Student: A phenylalanine sits on a strand in the middle of this site, with hydrophobic and acidic side chains around it. The target is glucosamine--fructose-6-phosphate aminotransferase from Pseudomonadota, possibly just one domain of it, and the binder is a nanobody.

The target sequence is: MSEKFPMILLPASVGAWGADAFSSTLKAELERLRSDVLPIAHAVGAGNRLDDSDLGIIVNEVRSDESRIYARVGVFFAEIIDCVTCGGGSGMRDEAYCELSVTIDRATGEAGFVPL

The starting nanobody is: DVQLVESGGGLVQPGGSLRLSCAASGDISSFDYLGWYRQAPGKQRELVATIRSNGNIYYADSVKGRFTISRDNAKNTVYLQMNSLRPEDTAVYYCNAWRLGSSGYLEQYWGQGTLVTVSS

Here is the predicted structure of the unmutated complex.
């Protein structure tokens, strides 16, 4: 009977809003989040595994209104694809990319993530 | 301050090839990401291909198998070889680079764009 909606905070990013370091702060804060927080699992094919060991973030667009910051970010990660003809225990690694819409409450730092 | 200058765009028939070049005024080996974006009329700019500093290369699904990104660090130049071109590849192509600057700020650089038109 816990809430279904976990609260994710980006306190460093909201604290950096209005400063030159905002984009680098957001990149770093999101990169510390793992794939179990960032909703990127939908970008891998059925039966394939997600590899976030080299996860990277780029900040494509940023805008704001009175109450919220909106960012369109790109997420680089990898997909491990099983090779049925290789006869092996290791899959093939393929680079993956998807974009997220990030919304940050300017007062609280509460963040939402929506796949694009 | 780094400047990026694209070249190699033009008009080409479907099935043709073009090679785009992006000459940088500074050392491209310092960038975490080097890549190509494109923007067709009325659409958002979209990522086409990147090389990361760790050597990983990404291609958009729409260009996989047809486009090849590469770089020549000695010439400070990034390339996009575009083969088997289709009308839907028509767009302005932009070179882009990202790095963490010496001051700790994220630096992003864009070129001015080069037009690729694929039409019979």
């Amino acid at each position: 009977m816990s809430e279904k909606f976990p609260m994710i905070l980006l306190p460093a990013s909201v604290g950096a809003w209005g400063a030159d370091a905002f984009s680098s702060t957001l990149k770093a804060e999101l990169e510390r989040l793992r794939s179990d927080v960032l909703p990127i699992a939908h970008a891998v094919g059925a039966g394939n595994r997600l590899d976030d060991s080299d996860l990277g973030i780029i900040v494509n667009e940023v805008r704001s209104d009175e109450s919220r910051i909106y960012a369109r970010v790109g997420v680089f990660f990898a997909e491990i694809i099983d090779c049925v003809t290789c006869g092996g225990g290791s899959g093939m690694r393929d680079e993956a990319y998807c974009e997220l819409s990030v919304t940050i409450d300017r007062a609280t730092g509460e963040a939402g993530f929506v796949p694009l | 301050d780094v400047q990026l200058v694209e070249s190699g765009g033009g008009l080409v028939q479907p099935g043709g090839s073009l090679r785009l070049s992006c000459a940088a005024s500074g050392d491209i080996s310092s960038f975490d990401y080097l890549g190509w974006y494109r923007q067709a009329p009325g659409k958002q700019r979209e990522l086409v291909a990147t090389i990361r500093s760790n050597g990983n290369i990404y291609y958009a699904d729409s260009v996989k198998g047809r486009f090849t990104i590469s770089r020549d660090n000695a010439k400070n130049t990034v390339y996009l070889q575009m083969n088997s071109l289709r009308p839907e590849d028509t767009a302005v192509y932009y070179c882009n680079a990202w790095r963490l600057g010496s001051s700790g700020y994220l630096e992003q650089y864009w070129g001015q764009g080069t037009l690729v038109t694929v039409s019979s």

How are edits to it judged?

Tutor: The structures and outcomes are all computational, predicted by a model rather than measured in an assay. Each mutant is made from the working design, meaning the best so far, and compared with it. Numbering runs sequentially along each chain, with no antibody scheme, which makes the target's phenylalanine Phe76.

Student: What does Trp98Gly, in the nanobody's CDR3, do?

Tutor: It is expected to reduce affinity greatly. Trp98 lies against the target's Ile58 and Val59, and with glycine there the complex can no longer be modelled reliably. Removing the side chain probably leaves that hydrophobic stretch of strand uncovered, and may also loosen the loop.

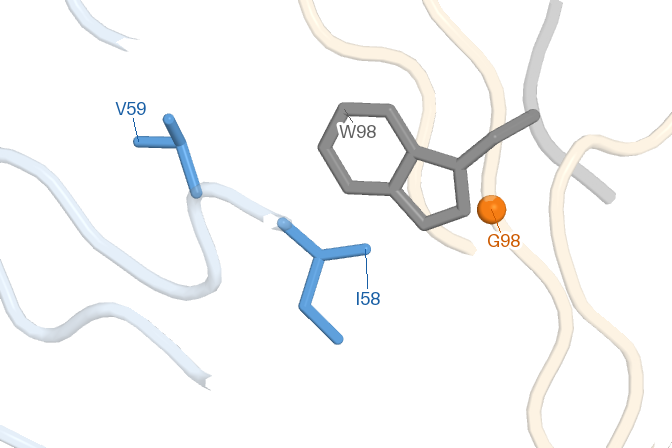
Trp98Gly beside target Ile58 and Val59, with the old side chain in gray, the new residue in orange and the target's residues in blue. In every panel, a dashed line is a polar contact in that particular model; the text goes by what most predictions agree on, which may be fewer bonds.

Student: And Arg52Glu, in CDR2?

Tutor: The calculation strongly disfavors it. Arg52 hydrogen-bonds to the backbone of target Asp54 and rests on Phe76, whereas the mutant has no dependable placement. Glutamate cannot donate that bond, and its charge is likely unwelcome near the target's Asp54 and Glu95.

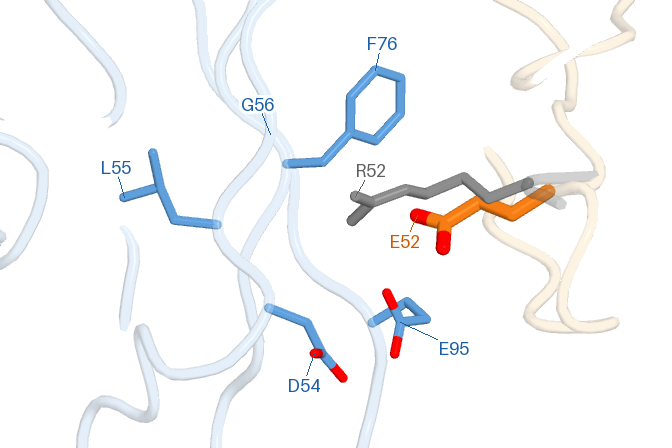
Arg52Glu, overlaid on the earlier design's pose, with target Asp54, Phe76 and Glu95.

Student: What about Tyr33Asp in CDR1 together with Tyr58Arg in CDR2?

Tutor: A large loss of affinity is expected. The binder's Tyr33 covers target Ile58 and Phe76, while its Tyr58 spans Phe76, Glu95, Ala96 and Tyr97. No convincing complex emerges for the mutant. Charged groups are plausibly poor substitutes for rings around Phe76, though the blame can't be divided between the edits.

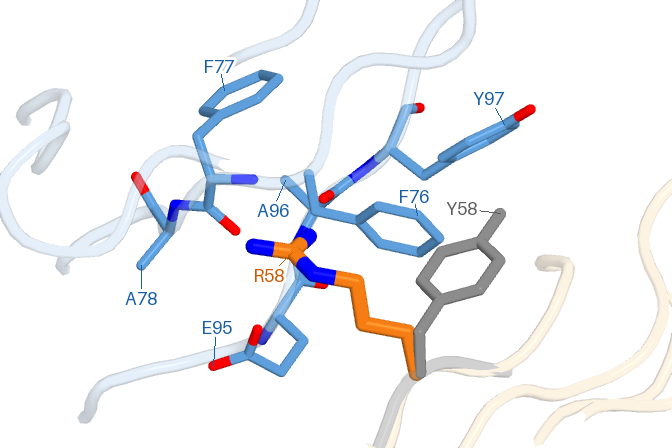
Tyr58Arg, overlaid on the earlier design's pose, with target Phe76, Glu95, Ala96 and Tyr97.

Student: How do Tyr105Arg and Gln108Asn, both in CDR3, fare?

Tutor: They are expected to enhance affinity, and this mutant becomes the working design. Where Tyr105 leans on the target's Asp20 and Ala21, Arg105 forms a salt bridge with Asp20. Position 108 only grazes the target, at Val59 before and Asn60 after. Elsewhere, binder Leu100 gains contact with Ser24, while Arg52 leaves Phe76 and Leu106 leaves Lys27. The charge pair is a tempting explanation, but neither edit is tested alone.

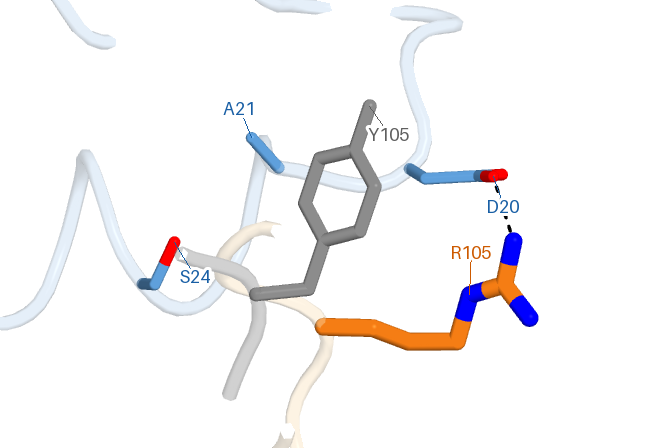
Tyr105Arg with target Asp20, Ala21 and Ser24.

Student: What happens with Tyr58Asn by itself?

Tutor: It is heavily disfavored. The tyrosine's broad contact with target Phe76 and the run from Glu95 to Tyr97 gives way to a complex too uncertain to interpret. As a lone edit, it suggests that this surface needs more cover than a small amide offers.

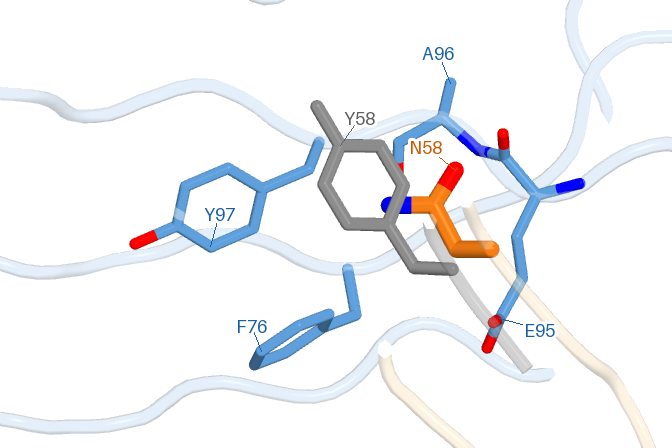
Tyr58Asn with target Phe76, Glu95, Ala96 and Tyr97.

Student: And Tyr33Ile?

Tutor: That is expected to reduce affinity, so tyrosine stays. Isoleucine still touches the target's Ile58 and Phe76. Binder Arg52 even regains Phe76 and pairs with Glu95, but Arg105 loses its salt bridge to Asp20. The local contacts don't explain the result; a branched side chain may seat the whole nanobody differently from a flat ring.

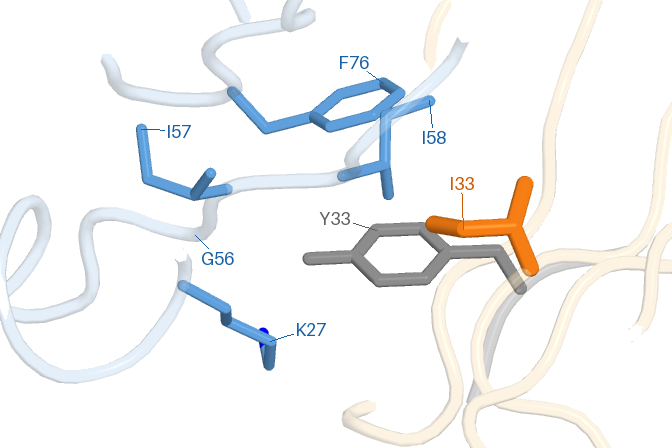
Tyr33Ile with target Ile57, Ile58 and Phe76.

Student: What comes of Asn54Thr with Tyr58Asp, both in CDR2?

Tutor: Predicted affinity falls sharply. In the working design, binder Asn54 hydrogen-bonds to target Asp54 and Tyr58 covers its patch beside Phe76, but the mutant can't be placed with confidence. Aspartate both removes the ring and would bring negative charge toward Glu95, which may suffice, although the threonine could contribute.

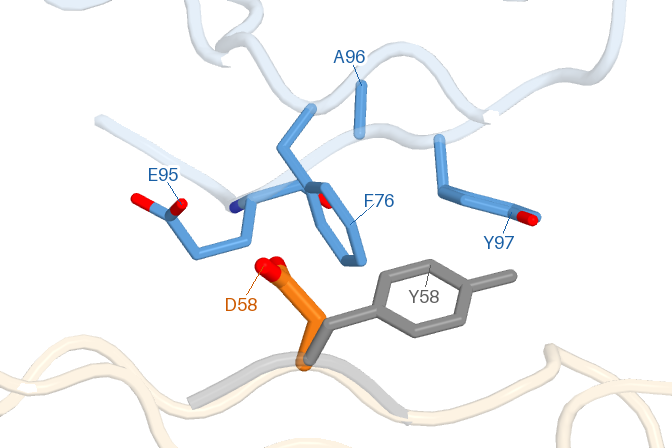
Tyr58Asp, overlaid on the earlier design's pose, with target Phe76, Glu95, Ala96 and Tyr97.

Student: How does Trp98Gln do?

Tutor: It is favored by the calculation and joins the working design. The tryptophan at this stage rests against target Lys27 and Ile58. Glutamine keeps the Ile58 contact and adds a hydrogen bond to the backbone of Val59. Binder Tyr33 now reaches target Ile57 and bonds to its backbone, and Arg52 returns to Phe76, though Leu100 leaves Ser24. Exposed backbone groups on a strand make good polar partners, so glutamine seems to offer both packing and bonding, where glycine has no side chain for either.

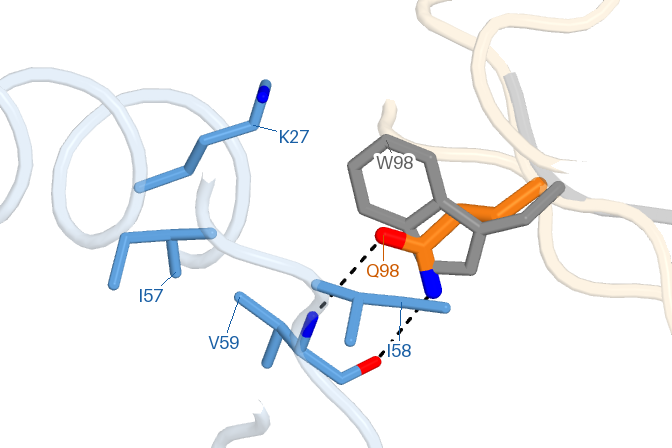
Trp98Gln with target Lys27, Ile57, Ile58 and Val59.

Student: What about Tyr33Phe with the CDR3 edit Leu106Val?

Tutor: The pair is expected to reduce affinity substantially. Phenylalanine keeps the contacts with target Ile57, Ile58 and Phe76, but has no hydroxyl for the Ile57 backbone. The shorter valine holds on to the helix at Ser23 and Ser24 while falling short of Lys27 and Val59. Both edits look conservative, yet each removes something, and either could be responsible.

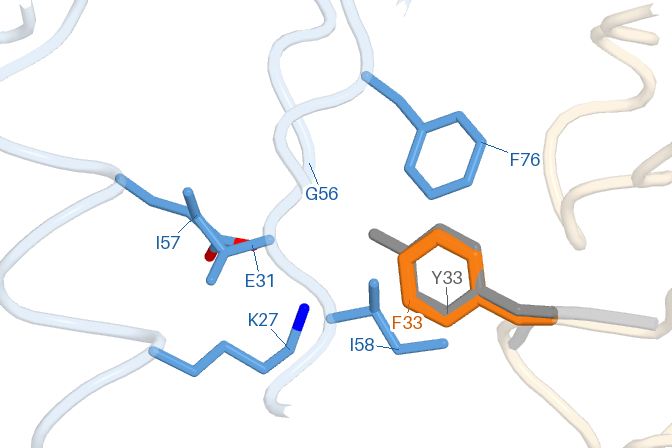
Tyr33Phe with target Ile57, Ile58 and Phe76.

Student: And Tyr58Val with the CDR3 edit Gly104Ser?

Tutor: This mutant is strongly disfavored. Valine reaches target Phe76 and Glu95 but misses Ala96 and Tyr97, while position 104 keeps its backbone hydrogen bond to Ser24. Binder Tyr33 loses target Ile57, and Leu47 loses Phe76. New polar links, from Arg52 and Asn54 to target Asp54 and from Asn108 to the Val59 backbone, don't compensate. Given Tyr58Asn, the missing ring is the likelier cause, though it isn't isolated here.

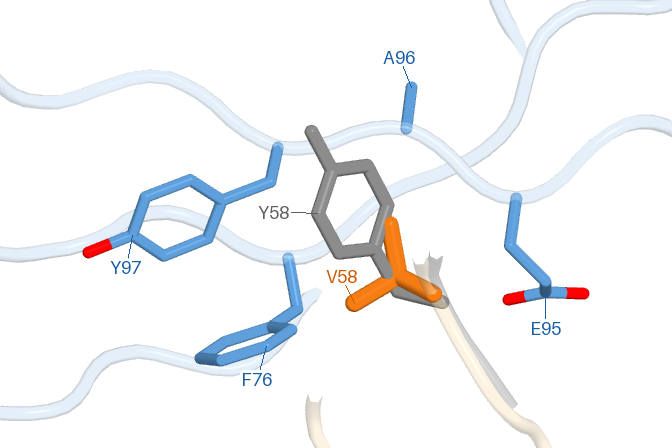
Tyr58Val with target Phe76, Glu95, Ala96 and Tyr97.

Student: What does Tyr33Leu do?

Tutor: Affinity is expected to drop a long way. Leucine retains target Phe76 but gives up Ile58 and Ile57, including the backbone bond. Binder Gln98 also loses its bond to Val59, although Arg52 gains a salt bridge with Glu95. Taken with the isoleucine mutant, this suggests that being hydrophobic isn't enough at 33, and that tyrosine's reach and shape matter.

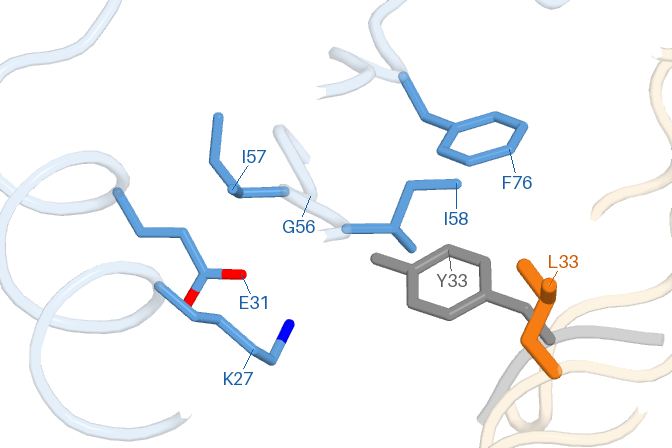
Tyr33Leu with target Ile57, Ile58 and Phe76.

Student: How about Asn56Arg, in CDR2, with Leu106Met?

Tutor: The calculation disfavors them, and the working design stays as it is. Asn56 simply rests on target Glu95, whereas arginine makes salt bridges with Asp54 and Glu95 and lies against the similarly charged Arg93. Methionine keeps Ser23, Ser24 and Lys27 but loses Val59. Meanwhile binder Tyr33 comes away from target Ile57, and Gln98 loses its backbone bond. Those losses along the strand may outweigh the new charge pairs.

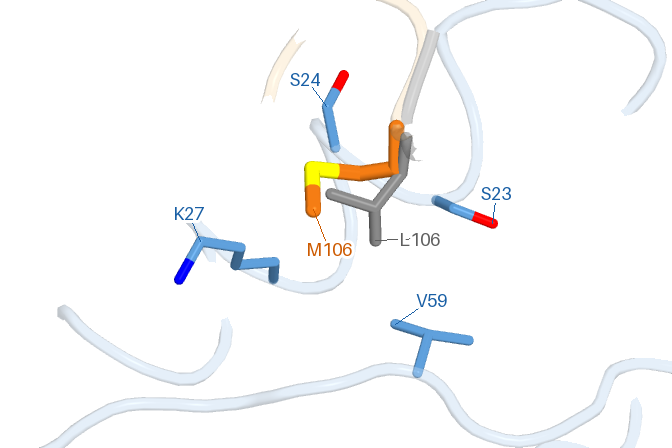
Leu106Met with target Ser23, Ser24, Lys27 and Val59.

Student: What does Tyr58Asn do in the present working design?

Tutor: Once again, it is expected to reduce affinity greatly. This time the contacts can be read: asparagine touches target Phe76 and Glu95 and bonds to the Ala96 backbone, but no longer reaches Tyr97. Binder Leu47 and Arg52 both slip off Phe76, and Tyr33 stops packing against target Ile57. Binder Asn54 and Asn108 gain hydrogen bonds, but these apparently can't replace the packing around the ring.

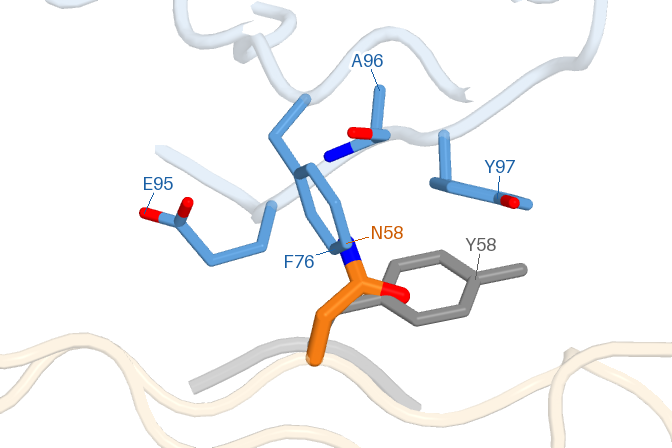
Tyr58Asn with target Phe76, Glu95, Ala96 and Tyr97.

Student: And Thr50Val with Asn56Arg, both in CDR2?

Tutor: Together they are expected to enhance affinity, and both enter the working design. Valine sits on target Phe76 as threonine does, with a methyl replacing the hydroxyl, which should suit an aromatic neighbor. Arg56 again bridges Asp54 and Glu95 beside Arg93, and now the bonds to the strand survive. Better hydrophobic matching, charge pairing or both could account for the gain.

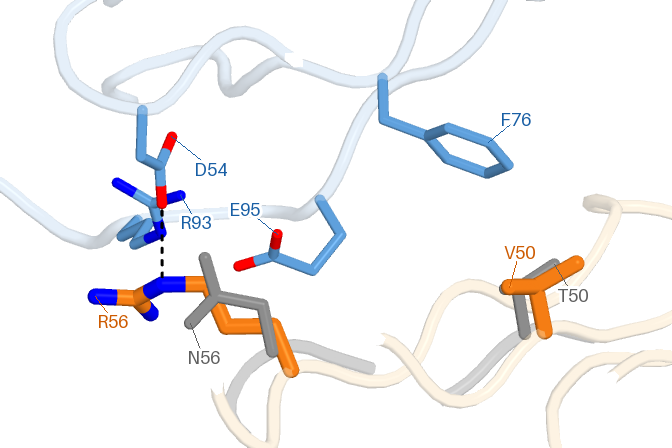
Asn56Arg and Thr50Val with target Asp54, Phe76, Arg93 and Glu95.

Student: What about Arg52Leu with Ile57Asn, in the same loop?

Tutor: They are disfavored by a wide margin. Leucine touches target Phe76 and Glu95 and removes a positive charge near Arg93, but it can't bond to the Asp54 backbone. The binder's position 57 only brushes Glu95 either way. Tyr33 also loses its hold on the target's Ile57. As with Arg52Glu, the backbone bond may be what is missed, though the second edit clouds that reading.

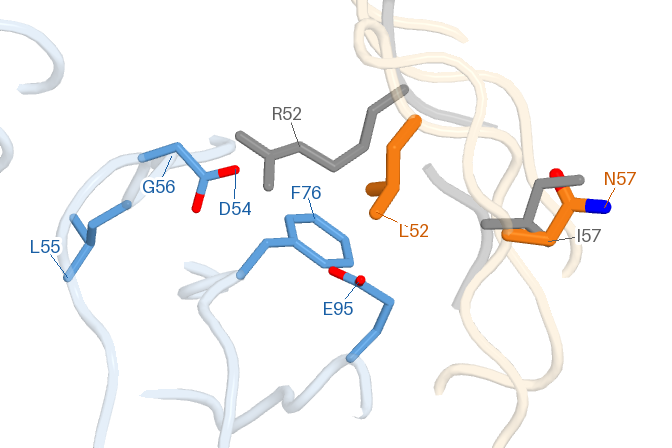
Arg52Leu and Ile57Asn with target Asp54, Phe76 and Glu95.

Student: How does Leu106Met fare alone?

Tutor: A large reduction in affinity is expected. Methionine again keeps the target's helix contacts and loses Val59, while binder Gln98 loses its bond to that residue and Tyr33 its packing on target Ile57. Leucine's length and branching seem to fit between helix and strand. This also makes methionine the likely liability in its earlier pairing with Asn56Arg.

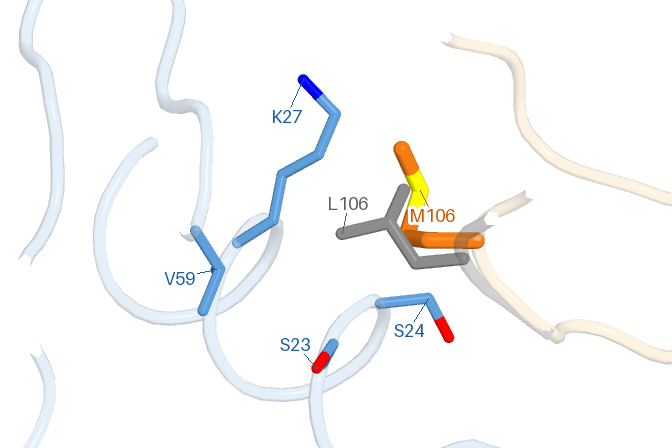
Leu106Met with target Ser23, Ser24, Lys27 and Val59.

Student: And Gln98Phe?

Tutor: It is disfavored, so glutamine stays. The ring contacts target Lys27, Ile58 and Val59 but can't make the backbone hydrogen bond. Binder Tyr33 loses target Ile57 and Tyr58 loses Phe76, although Arg105 adds packing against Asp20. As with tryptophan, a bulky ring here may keep Tyr33 from settling on the strand.

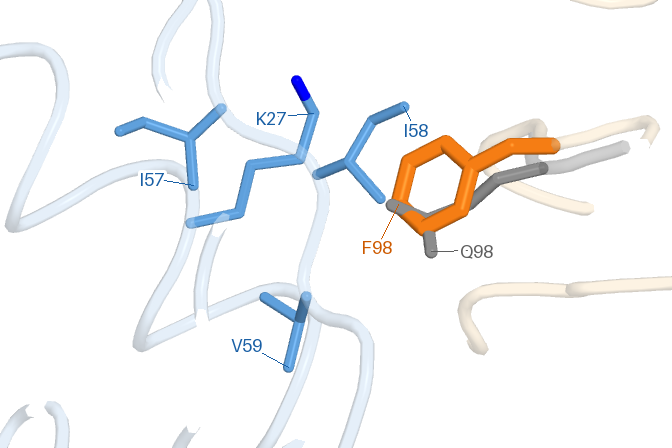
Gln98Phe with target Lys27, Ile57, Ile58 and Val59.

Student: Which design comes out best overall?

Tutor: The one carrying Thr50Val, Asn56Arg, Trp98Gln, Tyr105Arg and Gln108Asn. It is strongly favored over the start and its interface is modelled with confidence, though whether it really binds is unknown.

Its sequence is: DVQLVESGGGLVQPGGSLRLSCAASGDISSFDYLGWYRQAPGKQRELVAVIRSNGRIYYADSVKGRFTISRDNAKNTVYLQMNSLRPEDTAVYYCNAQRLGSSGRLENYWGQGTLVTVSS

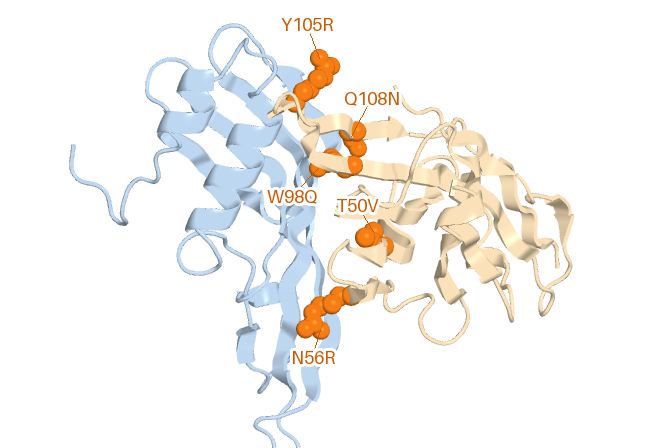
The whole final complex, with the target in pale blue, the binder in pale orange and the side chains that differ from the start as orange spheres.

Student: So what does this target want from a binder?

Tutor: The predictions favor enclosing its Phe76 with tyrosines at binder positions 33 and 58, supported by Leu47, Val50 and Arg52. They also favor side chains that pack while bonding to the target's backbone: Tyr33 to Ile57, Gln98 to Val59 and Arg52 to Asp54. Leucine at 106 spans the helix and Val59.

Around that core, the favored design sets Arg56 against target Asp54 and Glu95, and Arg105 against Asp20, though each arrives with a companion edit. The nanobody's framework adds untested polar contacts, from Tyr37 to Asn60, Gln44 to Arg72, Arg45 to Glu61 and Lys64 to Asp94.

The calculations argue against smaller or charged replacements for either tyrosine, against giving up Arg52, against glycine or a bulky ring at 98, and against methionine at 106. Extra salt bridges or hydrogen bonds at the rim are not predicted to make up for disturbing the packing around Phe76 or the bonds to the strand.